# Two helices against a ligase-family protein: a residue-by-residue look at one interface

The surface at issue is a mostly greasy patch with a few polar spots. A loop (E53, L54, P55) runs into a helix whose exposed face carries A56, G57, A59, I60, L63, Q64 and A67. Alongside lie strand residues: Q159 and L161, then the run from A169 to P174, which includes the broad aromatic W173. The small alanines leave shallow spaces between bulkier neighbors. The target is a 2'-5' RNA ligase family protein from Variovorax, and the sequence shown may be only one of its domains.

Target sequence: MTSLFFALHPDAAAAAQAAELAQRLRAAHGLASLATDPRRLHVTLHHLGAWPELPAGIAIGALQAAASLQGAAFEIRFDGVASFRSRARKHPLVLLGRAPMPALQGFRRDLGAALRLQGLAAEAGEFTPHMTLLRDERLLPEQSVDPIAWMARKFVLLQSLVGERRYVALGHWPLQG

The binder is a 65-residue minibinder that covers this patch with two helices.

Starting binder sequence: NDDDDDDDDSNSDLAALAALQGLLKDKDTRIAYRRLLKWLMRQYRKKGDKKKVAFLERLWRESQQ

This is the structural model for those sequences.
């Protein structure tokens, strides 16, 4: 089983801050689950699907959609944490933004439109930007945290393989200021 | 399609890859394209499909400019 998705990576400072915050939240709330490996930290833009094998046509369409986009770098700013309730036993504990991020919303919309022009499924509905810090059986209420922010200067196409601990980057594209 | 063959679908994808190579203009997409070729070569080597591997190897060589 493999999946394919477009995402943004935090920069090194933001990843370190997120990792530190995850450890503080684990300690403060007695969370047993391990924090996400900092190298797996990301903000998903569009999930393209999951398959026994990656269909070449899907990958081709994703490359064409990415190639068609021109976009400026923009700020990602997360200043809250909350659990997202899941049907699974463990619930994601996520960083999220308490204020709108219109440049990120616009870029995600434009990428979605490019994907649909290539015949790929891309959800056009509401998008809640977030970054998963860990998954735990406990649910935490939303709370403010010191902001973690960075400039998104590229977007990436990632492949996830069942049983693999790291994502494989199939491509990266710059965002220009 | 009762007589559908994975090779028929994959041949269409291979033709699309060949056509795409001539249209790629930016470096980042060409790098991603080459990564996709390498991944596909591994998959068809596992299946023992020497014709598709040879086709992809040719596209790989052509894309290294």
């Amino acid at each position: 089983m493999t999946s394919l998705f477009f995402a943004l990576h935090p920069d090194a400072a933001a990843a370190a801050q997120a990792a530190e915050l995850a450890q503080r939240l684990r300690a403060a709330h007695g969370l047993a689950s391990l924090a996400t490996d900092p190298r797996r930290l990301h903000v998903t833009l569009h999930h393209l699907g999951a398959w026994p094998e990656l269909p070449a046509g899907i990958a081709i369409g994703a490359l064409q959609a990415a190639a068609s986009l021109q976009g400026a770098a923009f700020e990602i700013r997360f200043d809250g944490v909350a659990s997202f309730r899941s049907r699974a036993r463990k619930h994601p504990l996520v960083l999220l933004g308490r204020a709108p991020m219109p440049a990120l919303q616009g870029f995600r919309r434009d990428l979605g439109a490019a994907l649909r022009l290539q015949g790929l499924a891309a959800e056009a509905g509401e998008f809640t930007p977030h970054m998963t810090l860990l998954r735990d059986e406990r649910l935490l209420p939303e709370q403010s945290v010191d902001p973690i922010a960075w400039m998104a200067r590229k977007f990436v196409l990632l492949q996830s393989l069942v049983g693999e601990r790291r994502y494989v980057a199939l491509g990266h594209w710059p965002l220009q200021g | 399609n009762d007589d559908d063959d994975d090779d028929d679908d994959s041949n269409s994808d291979l033709a699309a890859l060949a056509a795409l190579q001539g249209l790629l203009k930016d470096k980042d997409t060409r790098i991603a394209y080459r990564r996709l070729l390498k991944w596909l070569m591994r998959q068809y080597r596992k299946k023992g499909d020497k014709k598709k591997v040879a086709f992809l190897e040719r596209l790989w060589r052509e894309s290294q400019q």

In the starting model, helix 1 of the binder set D13 against the target's A56, L17 against I60 and L20 against Q64. Helix 2 did more of the work. D28, T29 and A32 gathered near W173, with T29 also hydrogen bonding to it and touching A67, while A32 reached L63 as well. R35 lay against L170 and its side chain hydrogen bonded to the backbone of A169. L36 met A59, W39 met L54, L40 met A56, and K47 formed a salt bridge with E53.

Everything here is computed, not measured: the structures are models, and each verdict comes from a structure prediction model's own rating of the interface, not from a binding experiment. Each mutant was compared with the baseline, meaning the best design up to that point.

1. The first mutant carried L40F, in the middle of binder helix 2. Predicted binding was improved, and F40 joined the baseline. L40 had rested on the target's A56, and F40 kept that contact. Elsewhere, binder L20 now also touched I60, and T29 also touched L63. A likely reason is that the larger, flat aromatic ring covers more of the nonpolar surface around small A56.

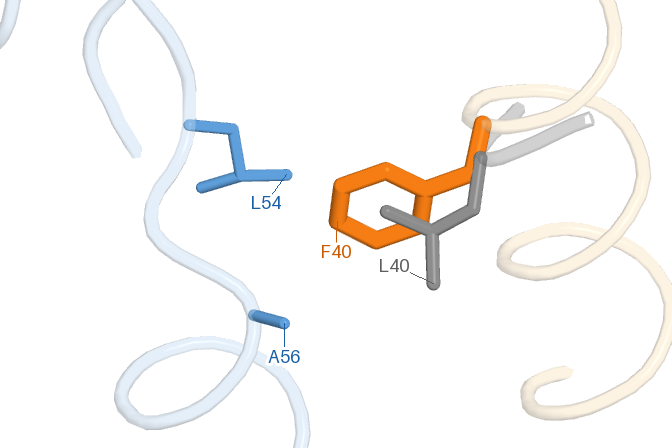
L40F at the binder's helix 2, with the old side chain in gray, the new one in orange and the target's L54 and A56 in blue. Only one of the repeated predictions is pictured each time, with dashes for its possible hydrogen bonds; only those that persist from model to model count as bonds in the text.

2. Next came D28E, near the start of helix 2. The calculation called it harmless, with predicted affinity essentially unchanged, so D28 stayed. D28 had sat against the target's W173; the longer E28 touched H172 and P174 as well. Both side chains are acidic, so the charge was kept, and the extra reach appears to have added little of value.

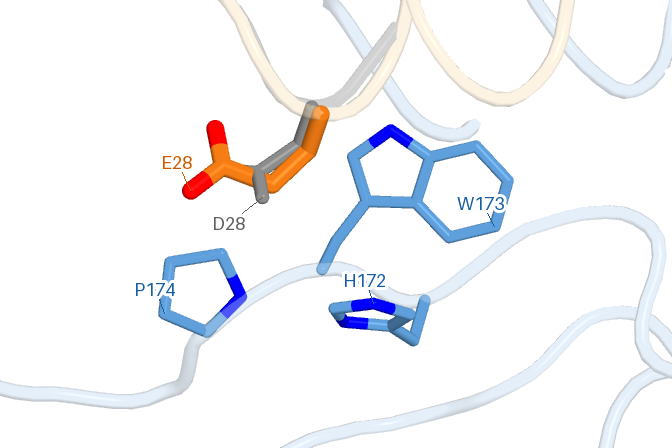
D28E beside the target's H172, W173 and P174.

3. L23I altered a residue toward the end of helix 1. Predicted binding was unchanged, and L23 was retained. The leucine had only grazed the target's Q64, and the isoleucine did the same. The two side chains are equally greasy and the same size, so a neutral result at the edge of the interface is unsurprising.

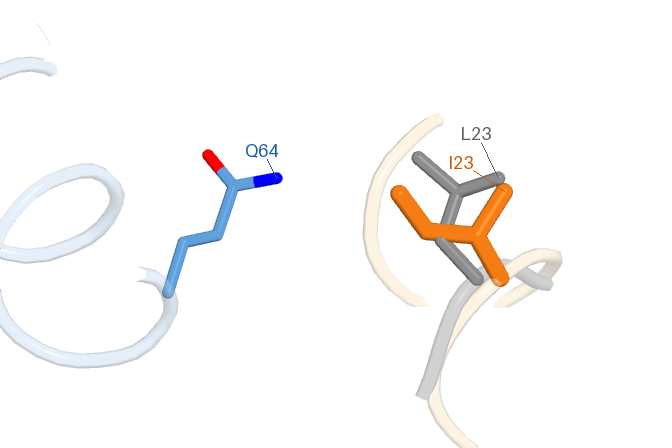
L23I near the target's Q64.

4. F40W returned to the position altered in the first mutant. This substitution was disfavored by the calculation, and the baseline kept F40. W40 still lay against the target's A56 and added a contact with L54, so the contact list alone does not explain the drop. One inference is size: tryptophan may be bulkier than this spot accepts comfortably, with phenylalanine the better fit of the three residues modelled there.

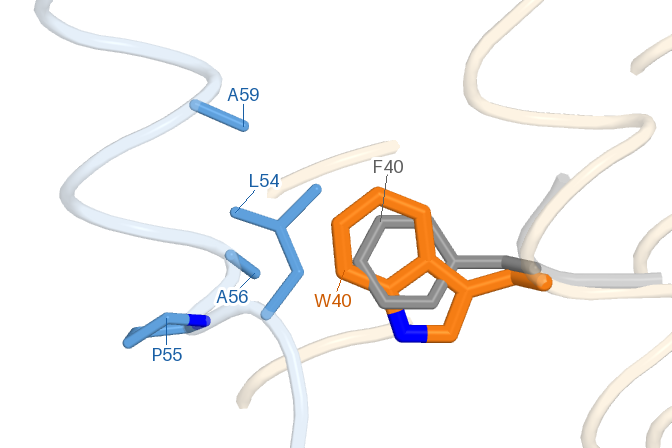
F40W among the target's L54, P55, A56 and A59.

5. In the next mutant, L17F placed an aromatic ring in the middle of helix 1. Predicted affinity neither rose nor fell to any meaningful degree, and L17 remained. L17 had packed against the target's I60, whereas F17 reached both I60 and A56. Around it, binder residues A16 and Y33 gained contact with I60 and L20 gained L63, while T29 let go of L63. Both side chains are nonpolar, which may be what matters most here; the additional contacts brought no predicted gain.

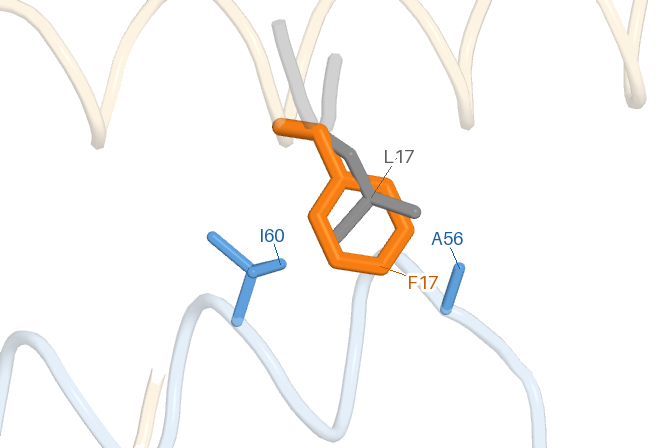
L17F against the target's A56 and I60.

6. L36M changed a helix 2 residue that faces the target's helix. It was predicted to diminish binding, so L36 was kept. L36 had nestled against the target's A59; M36 held that contact and picked up L63. The contacts therefore offer no clear explanation. Methionine is also nonpolar but more flexible, and holding it in place may cost something that the new contact does not repay.

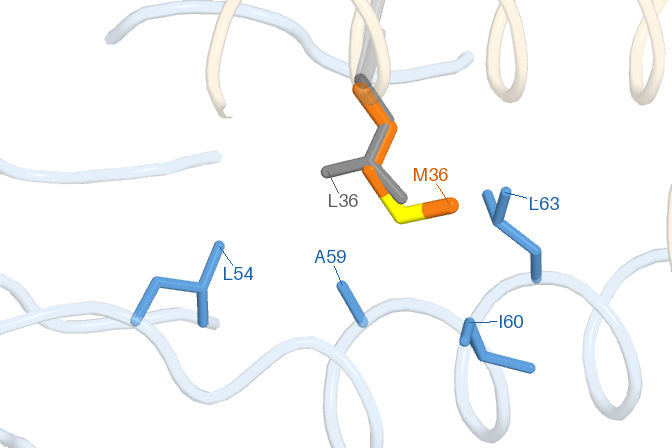
L36M with the target's L54, A59, I60 and L63.

7. A32S swapped one small side chain for another on helix 2. Predicted binding was sharply reduced, and A32 stayed in the baseline. A32 had fitted between the target's L63 and W173. With S32, the model no longer settled on a trustworthy arrangement of the two proteins, so no new contacts can be read from it. Serine is close to alanine in size but polar, and its hydroxyl may be poorly suited to such a greasy spot.

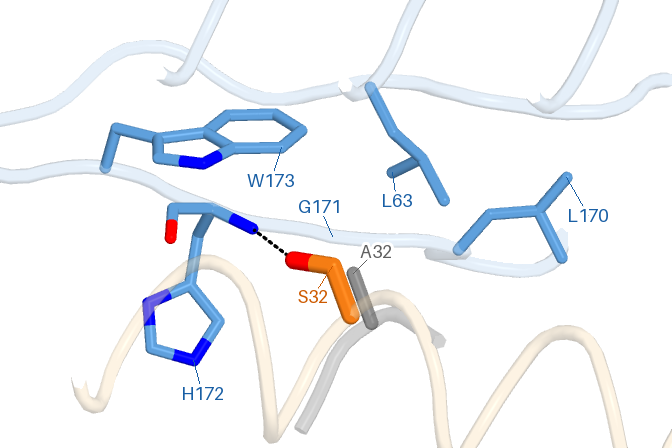
A32S near the target's L63, L170, G171, H172 and W173.

8. A32L tested the same position with a larger, fully nonpolar side chain. This was predicted to be strongly harmful too, and A32 was again retained. The alanine's contacts with the target's L63 and W173 were the reference once more, and once more the mutant gave no dependable placement to compare with them. Since leucine is greasy, polarity cannot be the issue here; a plausible reading is that there is too little room for its bulk.

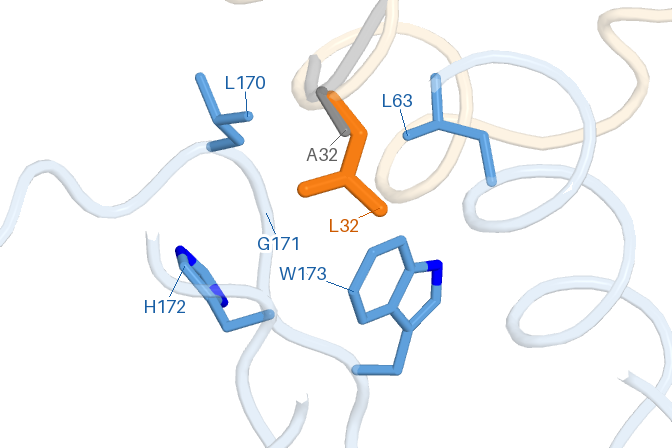
A32L, laid onto the earlier design's pose, near the target's L63, L170, G171, H172 and W173.

9. L17R put a long, positively charged side chain in the middle of helix 1. Predicted affinity fell steeply, and the baseline kept L17. L17 had packed on the target's I60, but R17 held no lasting contact with the target, and the whole binder shifted in the model. D13 lost A56, and L20 lost I60 and Q64. Binder L23 moved onto L63 and Q64, and Y33 onto I60, without making up for the change. Charge is the probable culprit, since a greasy surface offers it little compensation for leaving water.

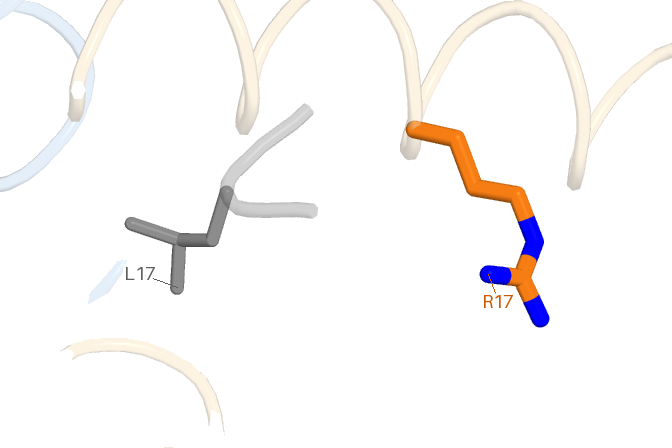
L17R, with the old binder laid onto the new pose and no target residue close enough to be drawn.

10. L20F enlarged a helix 1 side chain one turn along from L17. Predicted binding was improved, and F20 entered the baseline beside F40. L20 had touched the target's I60 and Q64; F20 kept both and added L63. Binder L17 gained A56 and W39 gained L161, although T29 lost L63. The broader aromatic side chain probably covers the nonpolar surface of I60 and L63 more fully than leucine did.

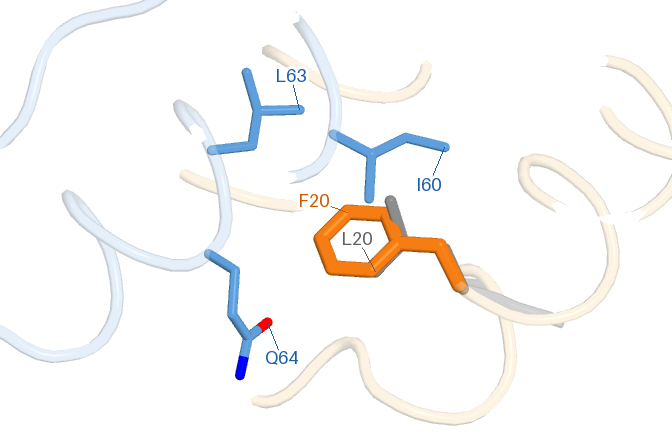
L20F over the target's I60, L63 and Q64.

11. D13P replaced an acidic residue near the start of helix 1. It was disfavored by the calculation, so D13 was kept. D13 had rested against the target's A56, while P13 hardly reached it. The weakened contact fits the predicted loss, since proline's compact ring does not extend as aspartate's side chain does.

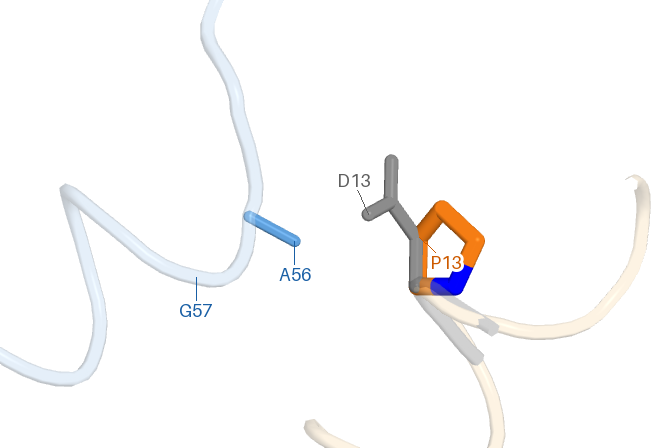
D13P near the target's A56 and G57.

12. D28Y brought an aromatic residue to the position where glutamate had been tried earlier. The substitution was predicted to be harmless, making no real difference, and D28 remained. D28 had touched only W173 of the target; Y28 spread over H172, W173 and P174. Meanwhile, binder W39 lost its contact with L161. That loss may have offset the gain, though the model does not settle the point.

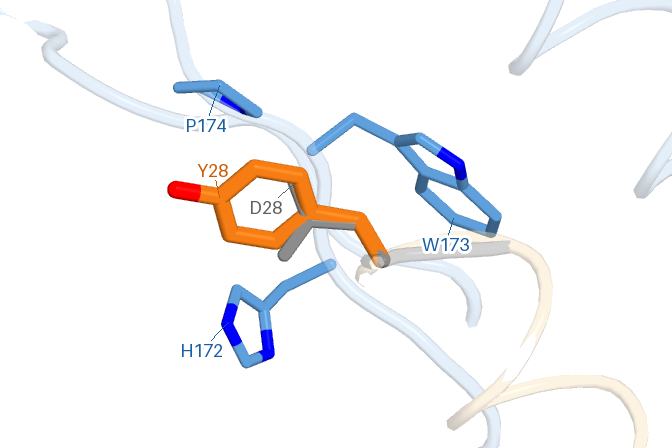
D28Y beside the target's H172, W173 and P174.

13. K46R exchanged one positively charged residue for another, farther along helix 2. Predicted affinity held steady, and K46 was left in place. Neither K46 nor R46 made a lasting contact with the target. With the charge preserved and no partner within reach, there was little for this substitution to alter.

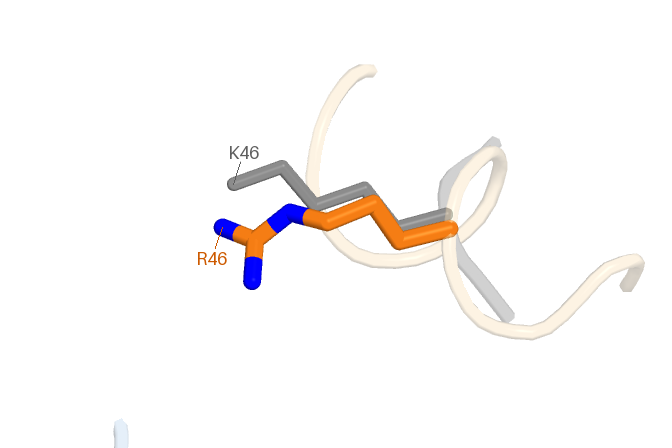
K46R on binder helix 2, with no target residue close enough to be drawn.

14. F20Y added a hydroxyl to the ring now present on helix 1. Predicted binding was unchanged, and the baseline kept F20. Y20 touched the same target residues as F20: I60, L63 and Q64. Nearby, the side chain of binder D13 gained a hydrogen bond to the backbone of A56, and T29 regained L63. The shared aromatic ring probably accounts for the similar result, with the hydroxyl adding no clear benefit.

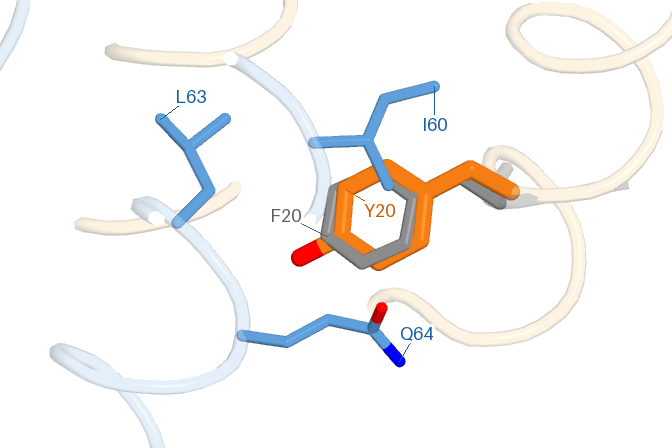
F20Y over the target's I60, L63 and Q64.

15. D28N removed the negative charge at position 28 while keeping nearly the same size. The calculation judged it neutral, and D28 stayed. Both D28 and N28 packed against the target's W173. The charge therefore seems to matter little here, in keeping with the equally flat result for tyrosine.

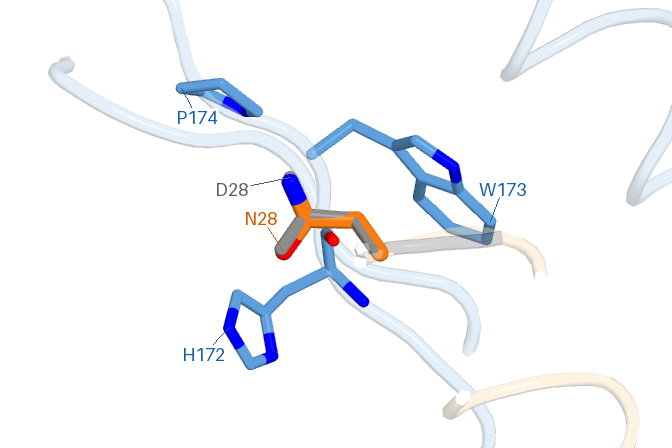
D28N near the target's H172, W173 and P174.

16. W39Y traded a large aromatic residue on helix 2 for a smaller one with a hydroxyl. Predicted affinity was again much the same, and W39 was retained. W39 had packed on the target's Q159 and L161. Y39 kept Q159, gave up L161, and gained L54, both by packing and through a side-chain hydrogen bond to its backbone. The new polar and nonpolar contacts may roughly balance the lost tryptophan surface.

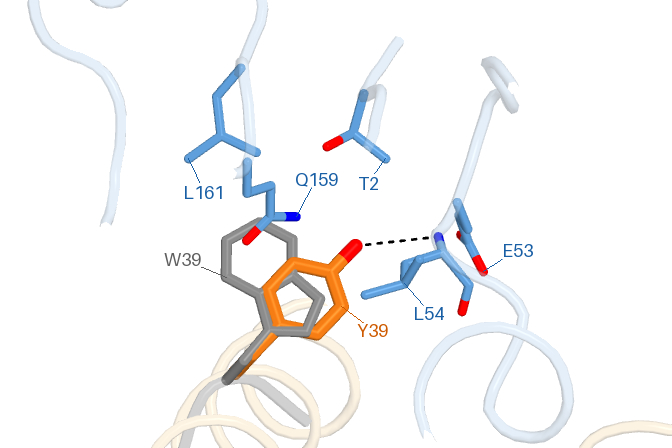
W39Y among the target's T2, E53, L54, Q159 and L161.

The best design overall was the starting binder with L40F + L20F, and its predicted binding was far better than the start's.

Final binder sequence: NDDDDDDDDSNSDLAALAAFQGLLKDKDTRIAYRRLLKWFMRQYRKKGDKKKVAFLERLWRESQQ

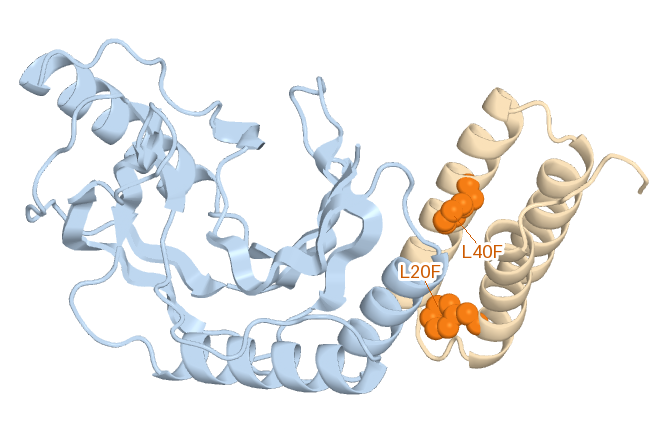
The whole final complex, with the target in pale blue, the binder in pale orange, and the side chains that differ from the start as orange spheres.

What does this target want from a binder? The predictions favor two helices that cover its greasy helix with well-sized nonpolar side chains. Position 20 suits an aromatic residue over I60, L63 and Q64: phenylalanine was favored over leucine, and tyrosine did equally well. Position 40, against A56, also favored phenylalanine, but tryptophan there was disfavored, so bigger is not always better.

Position 32 was the least forgiving. Alanine fits between L63 and W173, and both a polar residue of similar size and a larger greasy one were predicted to be strongly harmful. Position 17 should stay nonpolar: leucine and phenylalanine rated alike, whereas arginine was predicted to cost a great deal. At position 36, leucine was preferred over methionine against A59, for reasons the contacts leave open. Position 13 favored aspartate over proline beside A56.

Other positions gave more freedom. Position 28, next to W173, accepted acidic, neutral polar and aromatic side chains alike, and position 39 accepted either tryptophan or tyrosine. The single conservative swaps at 23 and 46 made no difference, which says little about bolder changes there. T29, R35 and K47 make polar contacts with W173, the backbone of A169 and E53, but none was varied, so their importance remains untested.

The main things to avoid, on these predictions, are charge in the middle of helix 1, any departure from alanine at position 32 without good reason, and the assumption that more contacts mean stronger binding. Several mutants gained contacts with no predicted benefit, and some were rated worse.